# Fitting a minibinder to a phage tail assembly protein

How does a small helical protein grip a surface that is part grease and part bare backbone? This site, on a phage tail assembly protein from Pseudomonadota, posed that problem: hydrophobic side chains lay beside glycine-containing loops, whose polar groups need partners when water is displaced. All structures and binding effects described here came from computation, not experiment.

The target: MSTVPLSKPITAHGEETAELNFREPTTEDVMQIGVPQLLIPSADGESVGVEVRTKVVGQYIARLAAIPMSSVKQLSIKDFNACTGVVMGFFNGGAE

The starting binder, 63 residues long: SRRRRIARRLRRYLRRHQGSMSPYGVQVFRNFIRMLENGEPLSDAREITLDMLDEAVRAHDNQ

Predicted starting complex, target first:
Amino acid sequence: MSTVPLSKPITAHGEETAELNFREPTTEDVMQIGVPQLLIPSADGESVGVEVRTKVVGQYIARLAAIPMSSVKQLSIKDFNACTGVVMGFFNGGAE
Amino acid sequence: SRRRRIARRLRRYLRRHQGSMSPYGVQVFRNFIRMLENGEPLSDAREITLDMLDEAVRAHDNQ
């Protein structure tokens, strides 16, 4: 369980929410949502690019923090980016 | 072993291509190389990611 304190509270489940708690994704989550990154050749075709799929990350925030997508859309860009770090860390280890 | 083979493939790919990769992509490769060489157990999400990464590297060579 990873926790992200929010710099700007949101409304989730009819209540003001100032932090999100993330469970780890499961195989079933990945089967239903997909991976939050795209593996593509670079523009010159000489290597593999790794690109974050922000829409898919939003789906993982909703699923793993157990909030509706409407609540995810309330996140400031700063808070969304913090949540992105947690989500991507589950899949690729992040900076840790 | 399978993990050591994958780590060597990722390291060789990184060495050949890091000049044309984004810093984020380089960090992802380095994260997996580290985890594999240290013998870290991988969560389900990281196992899936590793398999997709290795497949993409191998498919790139087969174009």
């Amino acid at each position: 369980m990873s926790t992200v304190p929010l710099s700007k509270p949101i409304t989730a489940h009819g209540e003001e929410t100032a932090e999100l708690n993330f469970r780890e994704p499961t195989t079933e989550d990945v089967m239903q949502i997909g991976v939050p990154q795209l593996l593509i050749p670079s523009a010159d075709g000489e290597s593999v690019g790794v690109e974050v799929r922000t829409k898919v990350v939003g789906q993982y925030i909703a699923r793993l923090a157990a909030i509706p997508m409407s609540s995810v859309k309330q996140l400031s860009i700063k808070d969304f980016n913090a949540c992105t770090g947690v989500v991507m860390g589950f899949f690729n280890g992040g900076a840790e | 072993s399978r993990r050591r083979r994958i780590a060597r493939r990722l390291r060789r790919y990184l060495r050949r291509h890091q000049g044309s990769m984004s810093p984020y992509g380089v960090q992802v490769f380095r994260n997996f190389i580290r985890m594999l060489e240290n013998g870290e157990p991988l969560s389900d999400a990281r196992e899936i990611t590793l398999d997709m990464l290795d497949e993409a590297v191998r498919a790139h060579d087969n174009q």

In the starting model, binder helix 1 met the target's E46–V48 stretch, helix 2 lay against V50 and N92, and helix 3 ran past F91, V30 and L39. Each variant was built on the best design so far, the incumbent, and compared with it.

## 1. S43->G

In the S43->G variant, the predicted interaction with the target was weakened. Binder S43, in the loop before helix 3, had only grazed target E24 and F90, yet with glycine the complex could not be modelled reliably. Such faint contacts did not explain the loss.

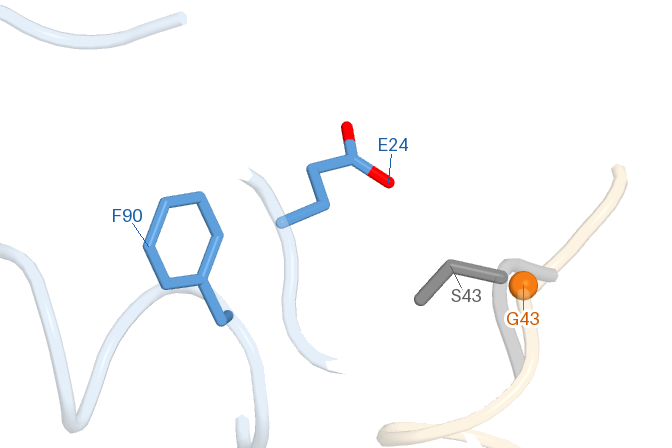
S43->G near target E24 and F90, with the old side chain gray, the new one orange and target residues blue. These views use one predicted model apiece and draw its polar contacts as dashes; only those that persist from model to model count as bonds in the text.

## 2. R34->K and S43->Y

Next came R34->K with S43->Y, and predicted affinity worsened sharply. Binder R34, on helix 2, had merely brushed target E96, and the variant had no dependable placement. Lysine kept the charge while tyrosine added considerable bulk, but their effects could not be separated.

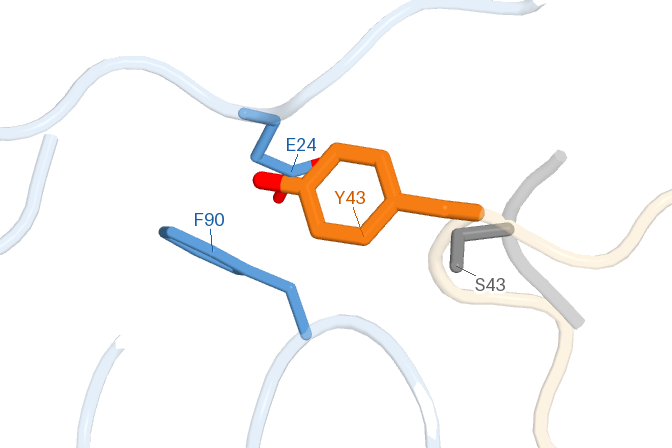
S43->Y laid onto the incumbent's pose, near target E24 and F90.

## 3. A56->F

Following A56->F, modelled binding was enhanced, and this variant became the incumbent. On helix 3, alanine had packed against target L39 and V48. Phenylalanine kept those partners and reached P41, while binder M52 gained contact with L39. The ring probably covered hydrophobic surface that a methyl group had left open.

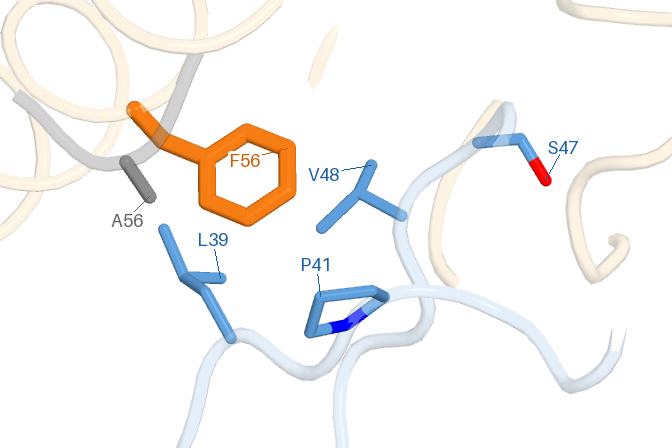
A56->F beside target L39, P41, S47 and V48.

## 4. Y24->L, F32->H, T49->V and M52->Q

One would expect the variant with Y24->L, F32->H, T49->V and M52->Q to bind far more weakly than the incumbent. Binder Y24 had hydrogen-bonded to target N92, and T49 to Q37 and the F91 backbone. Leucine and valine lack the necessary hydroxyls. F32 had rested on N92, and M52 on V35 and L39. No convincing pose emerged, and no single substitution could be blamed.

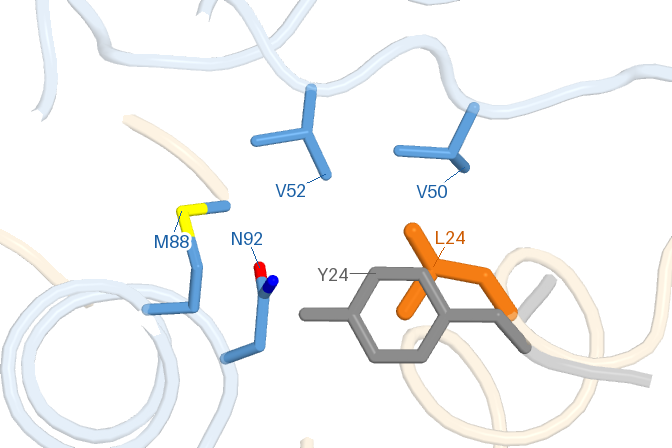
Y24->L near target V50, V52, M88 and N92.

## 5. S43->A

Modelling suggested that, upon S43->A, the binder lost much of its affinity. The light touch on target E24 and F90 gave way to an uncertain pose, though only a hydroxyl had gone. Perhaps serine organized the binder itself, capping the start of helix 3.

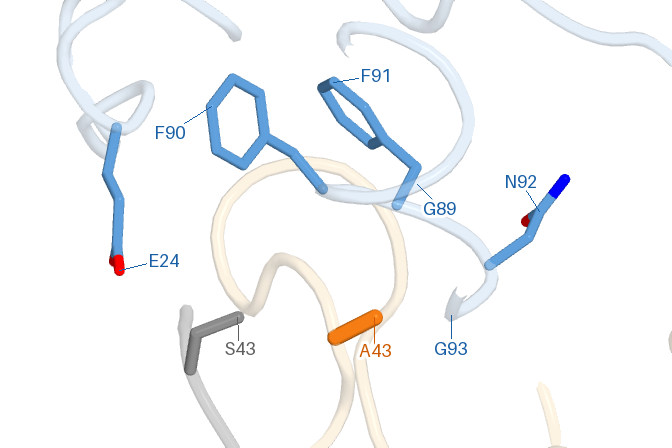
S43->A laid onto the incumbent's pose, near target E24, F90 and F91.

## 6. Q27->M, F29->V, D44->A and F56->V

Q27->M, F29->V, D44->A and F56->V together sent predicted binding steeply down. Binder Q27 had been peripheral, but F29 had leaned on target V48, D44 had hydrogen-bonded to T27, and F56 had covered L39, P41 and V48. Shrinking both rings and removing the carboxylate plausibly stripped away too much, though without a trustworthy pose this remained an inference.

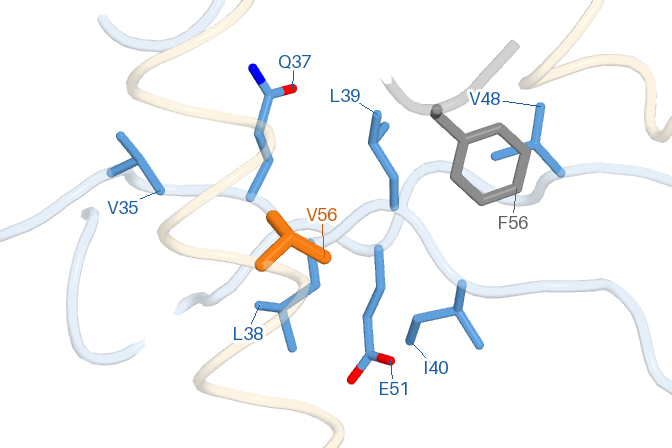
F56->V laid onto the incumbent's pose, near target Q37, L39 and V48.

## 7. H17->Q and R46->W

In the H17->Q, R46->W variant, the computed interaction was greatly weakened. Both original residues had hydrogen-bonded to target backbone: H17, on helix 1, at E46, and R46, on helix 3, at G89 and F90. The new complex was poorly defined. A rigid indole may have fitted badly, but it was not tested alone.

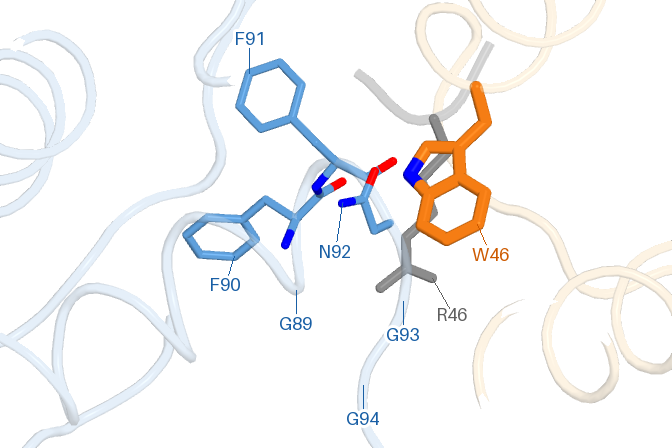
R46->W laid onto the incumbent's pose, near target G89, F90 and F91.

## 8. G25->A and R46->Q

With G25->A and R46->Q, predicted affinity improved, and both were carried forward. Binder G25 had hardly reached target V50, whereas alanine packed against V48 and G49 and may also have steadied helix 2. Binder S22 now paired backbone to backbone with V48, and S20 bonded to the E46 backbone.

Meanwhile, glutamine gave up arginine's hydrogen bonds and its packing on F91, and binder M52 left V35. Those contacts were apparently expendable, although the gain belonged to the pair of substitutions.

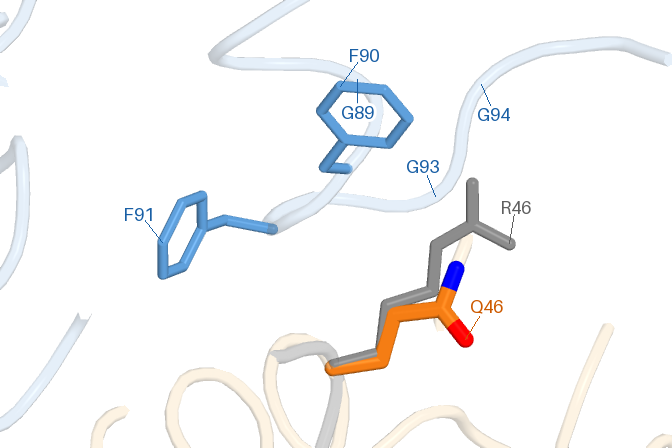
R46->Q beside target G89, F90, F91, G93 and G94.

## 9. M21->Q, A25->P, N31->Q and F32->A

Following M21->Q, A25->P, N31->Q and F32->A, modelled binding was severely reduced. Binder M21 and A25 had rested on target V48, N31 had bonded to the backbone of N92 and G93, and F32 had packed against N92. No reliable pose remained. Proline could have distorted helix 2, but the other substitutions were suspects too.

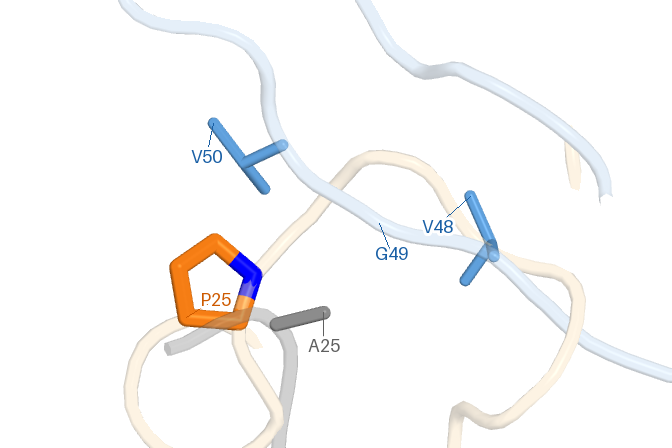
A25->P laid onto the incumbent's pose, near target V48, G49 and V50.

## 10. H17->R, V28->I, M52->Q and D61->F

One would expect the variant with H17->R, V28->I, M52->Q and D61->F to bind more tightly, and it became the incumbent. Arginine kept histidine's contacts with target E46 and added a salt bridge. Isoleucine, on helix 2, extended valine's packing on N92 to V50. Q52 traded packing on L39 for a hydrogen bond to the Q37 backbone, while binder T49 lost its bond to Q37. Position 61 made no steady contact before or after.

Binder S20 and M21 also gained hydrogen bonds to target S47. Charge pairing and fuller packing were both plausible contributors, but neither was isolated.

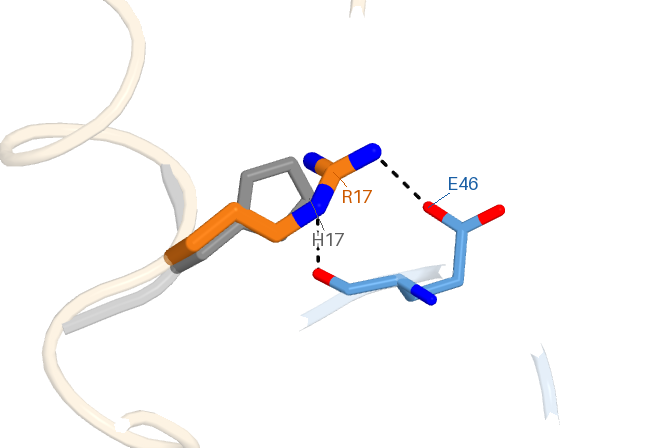
H17->R beside target E46.

## 11. Q18->R and D51->Q

Modelling suggested that, upon Q18->R and D51->Q, the binder retained about the same affinity, so the incumbent stayed. Neither position, on helices 1 and 3 respectively, contacted the target steadily in either design, which probably explained why the added positive charge mattered little.

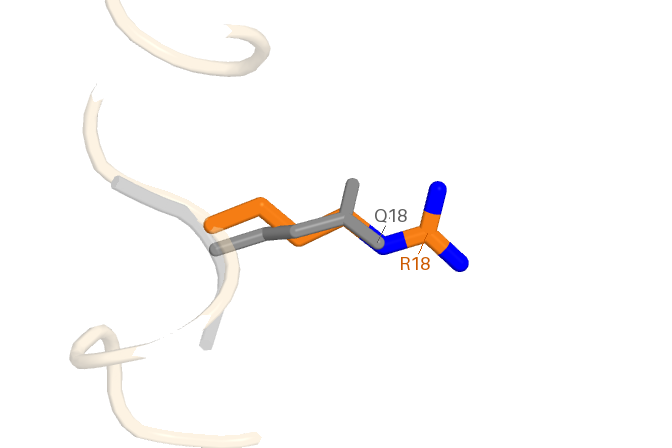
Q18->R, with no target residue close enough to draw.

## 12. A25->L

A25->L left predicted binding essentially flat and was not kept. Leucine reached beyond target V48 to L39 and V50. However, binder Y13 lost V48, and R17 shifted its backbone hydrogen bond from E46 to G45. Gains in one place seemed to be offset in another.

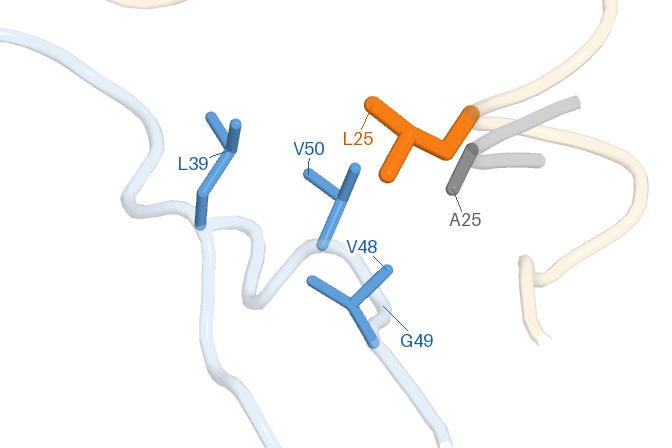
A25->L among target L39, V48, G49 and V50.

## 13. S22->A, A25->Q, F29->I and A45->V

In the S22->A, A25->Q, F29->I, A45->V variant, the predicted interaction was much weaker. Binder S22, A25 and, faintly, F29 had all met target V48, while A45 had sat against F91. The variant could not be placed with confidence. A polar amide beside V48 or a branched side chain against F91 might have been responsible.

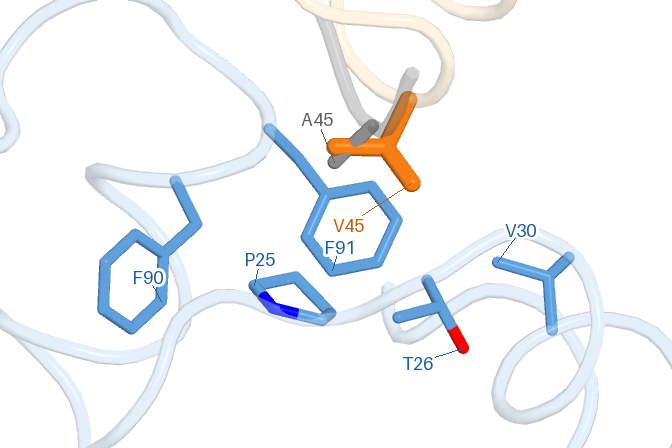
A45->V near target P25, T26, V30, F90 and F91.

## 14. Y24->E and Q52->M

For Y24->E with Q52->M, computed affinity worsened. Glutamate still touched target V50 but lost tyrosine's hydrogen bond to N92. Methionine packed against Q37 and L39 in place of bonding to the Q37 backbone, and binder R17 loosened its hold on E46. Since earlier incumbents had carried M52, losing tyrosine seemed the likelier cause, though this was unproven.

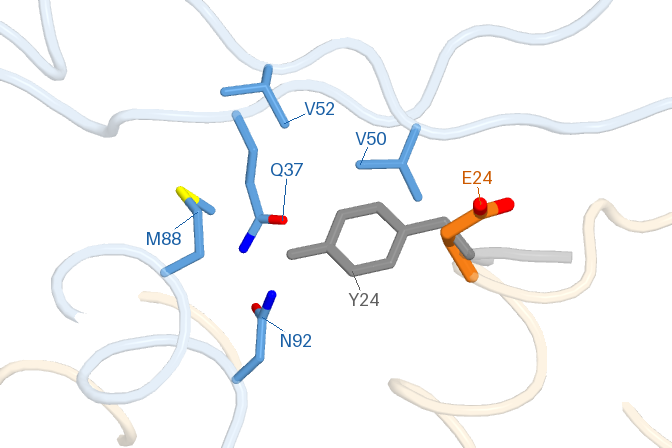
Y24->E near target Q37, V50, V52, M88 and N92.

## 15. S43->V

Following S43->V, predicted binding was drastically reduced, with no credible pose. Serine's marginal contacts with target E24 and F90 again offered little explanation. Every replacement tried had removed or displaced its hydroxyl, consistent with a role in shaping the binder's loop.

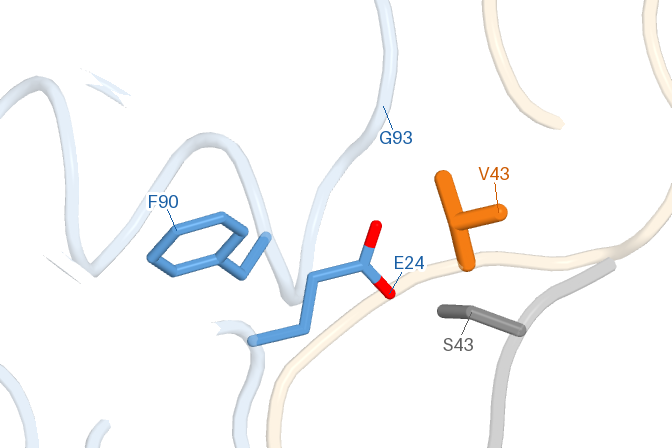
S43->V laid onto the incumbent's pose, near target E24, F90 and G93.

## 16. F56->M

One would expect the F56->M variant to bind far more weakly. Methionine kept target P41 and V48 but lost L39, and binder S20 lost its hydrogen bonds to S47. New contacts elsewhere did not compensate. A flexible chain apparently could not replace the broad, rigid ring.

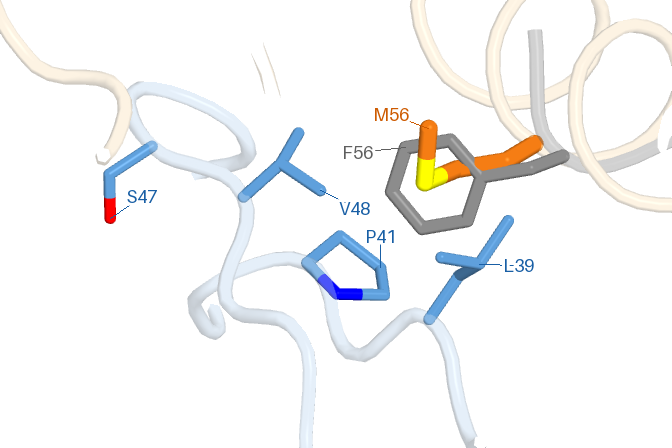
F56->M beside target L39, P41, S47 and V48.

## What this target wants

The best design was variant 10, carrying H17->R, G25->A, V28->I, R46->Q, M52->Q, A56->F and D61->F. It had a confidently modelled interface and was predicted to bind far better than the start.

Its sequence: SRRRRIARRLRRYLRRRQGSMSPYAVQIFRNFIRMLENGEPLSDAQEITLDQLDEFVRAHFNQ

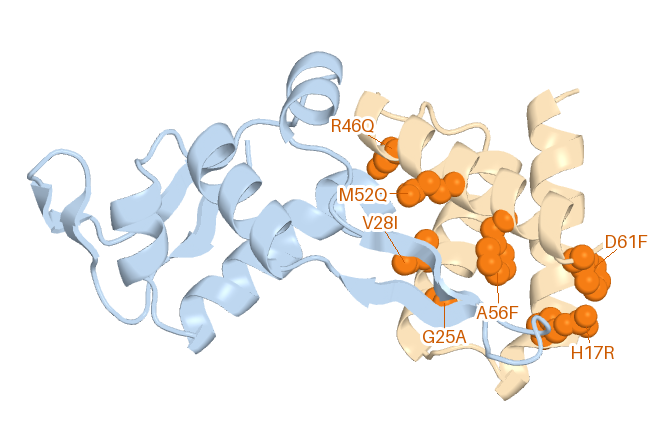
The final complex, with the target pale blue, the binder pale orange and side chains that differ from the start as orange spheres.

The predictions favored hydrophobic cover for the target's L39, P41, V48 and V50. The clearest evidence was for phenylalanine at binder position 56, which outperformed both alanine and methionine. Binder Y13, M21, I28 and L53 completed that cover, and alanine sufficed at position 25. Further along the interface, binder A45 and I48 met target F91 and V30.

Around this packing, the favored design placed polar partners: binder R17 for target E46, S20 through S22 for S47 and the V48 backbone, Y24 and N31 for N92, D44 for T27, and T49 and Q52 for the backbone of F91 and Q37. These assignments rested on modelled contacts and combined substitutions, so they were less certain.

The models argued against replacing binder S43, giving up the ring at position 56, or removing several packing and hydrogen-bonding groups at once. Extra bulk at position 25 and added positive charge away from the interface brought no predicted benefit.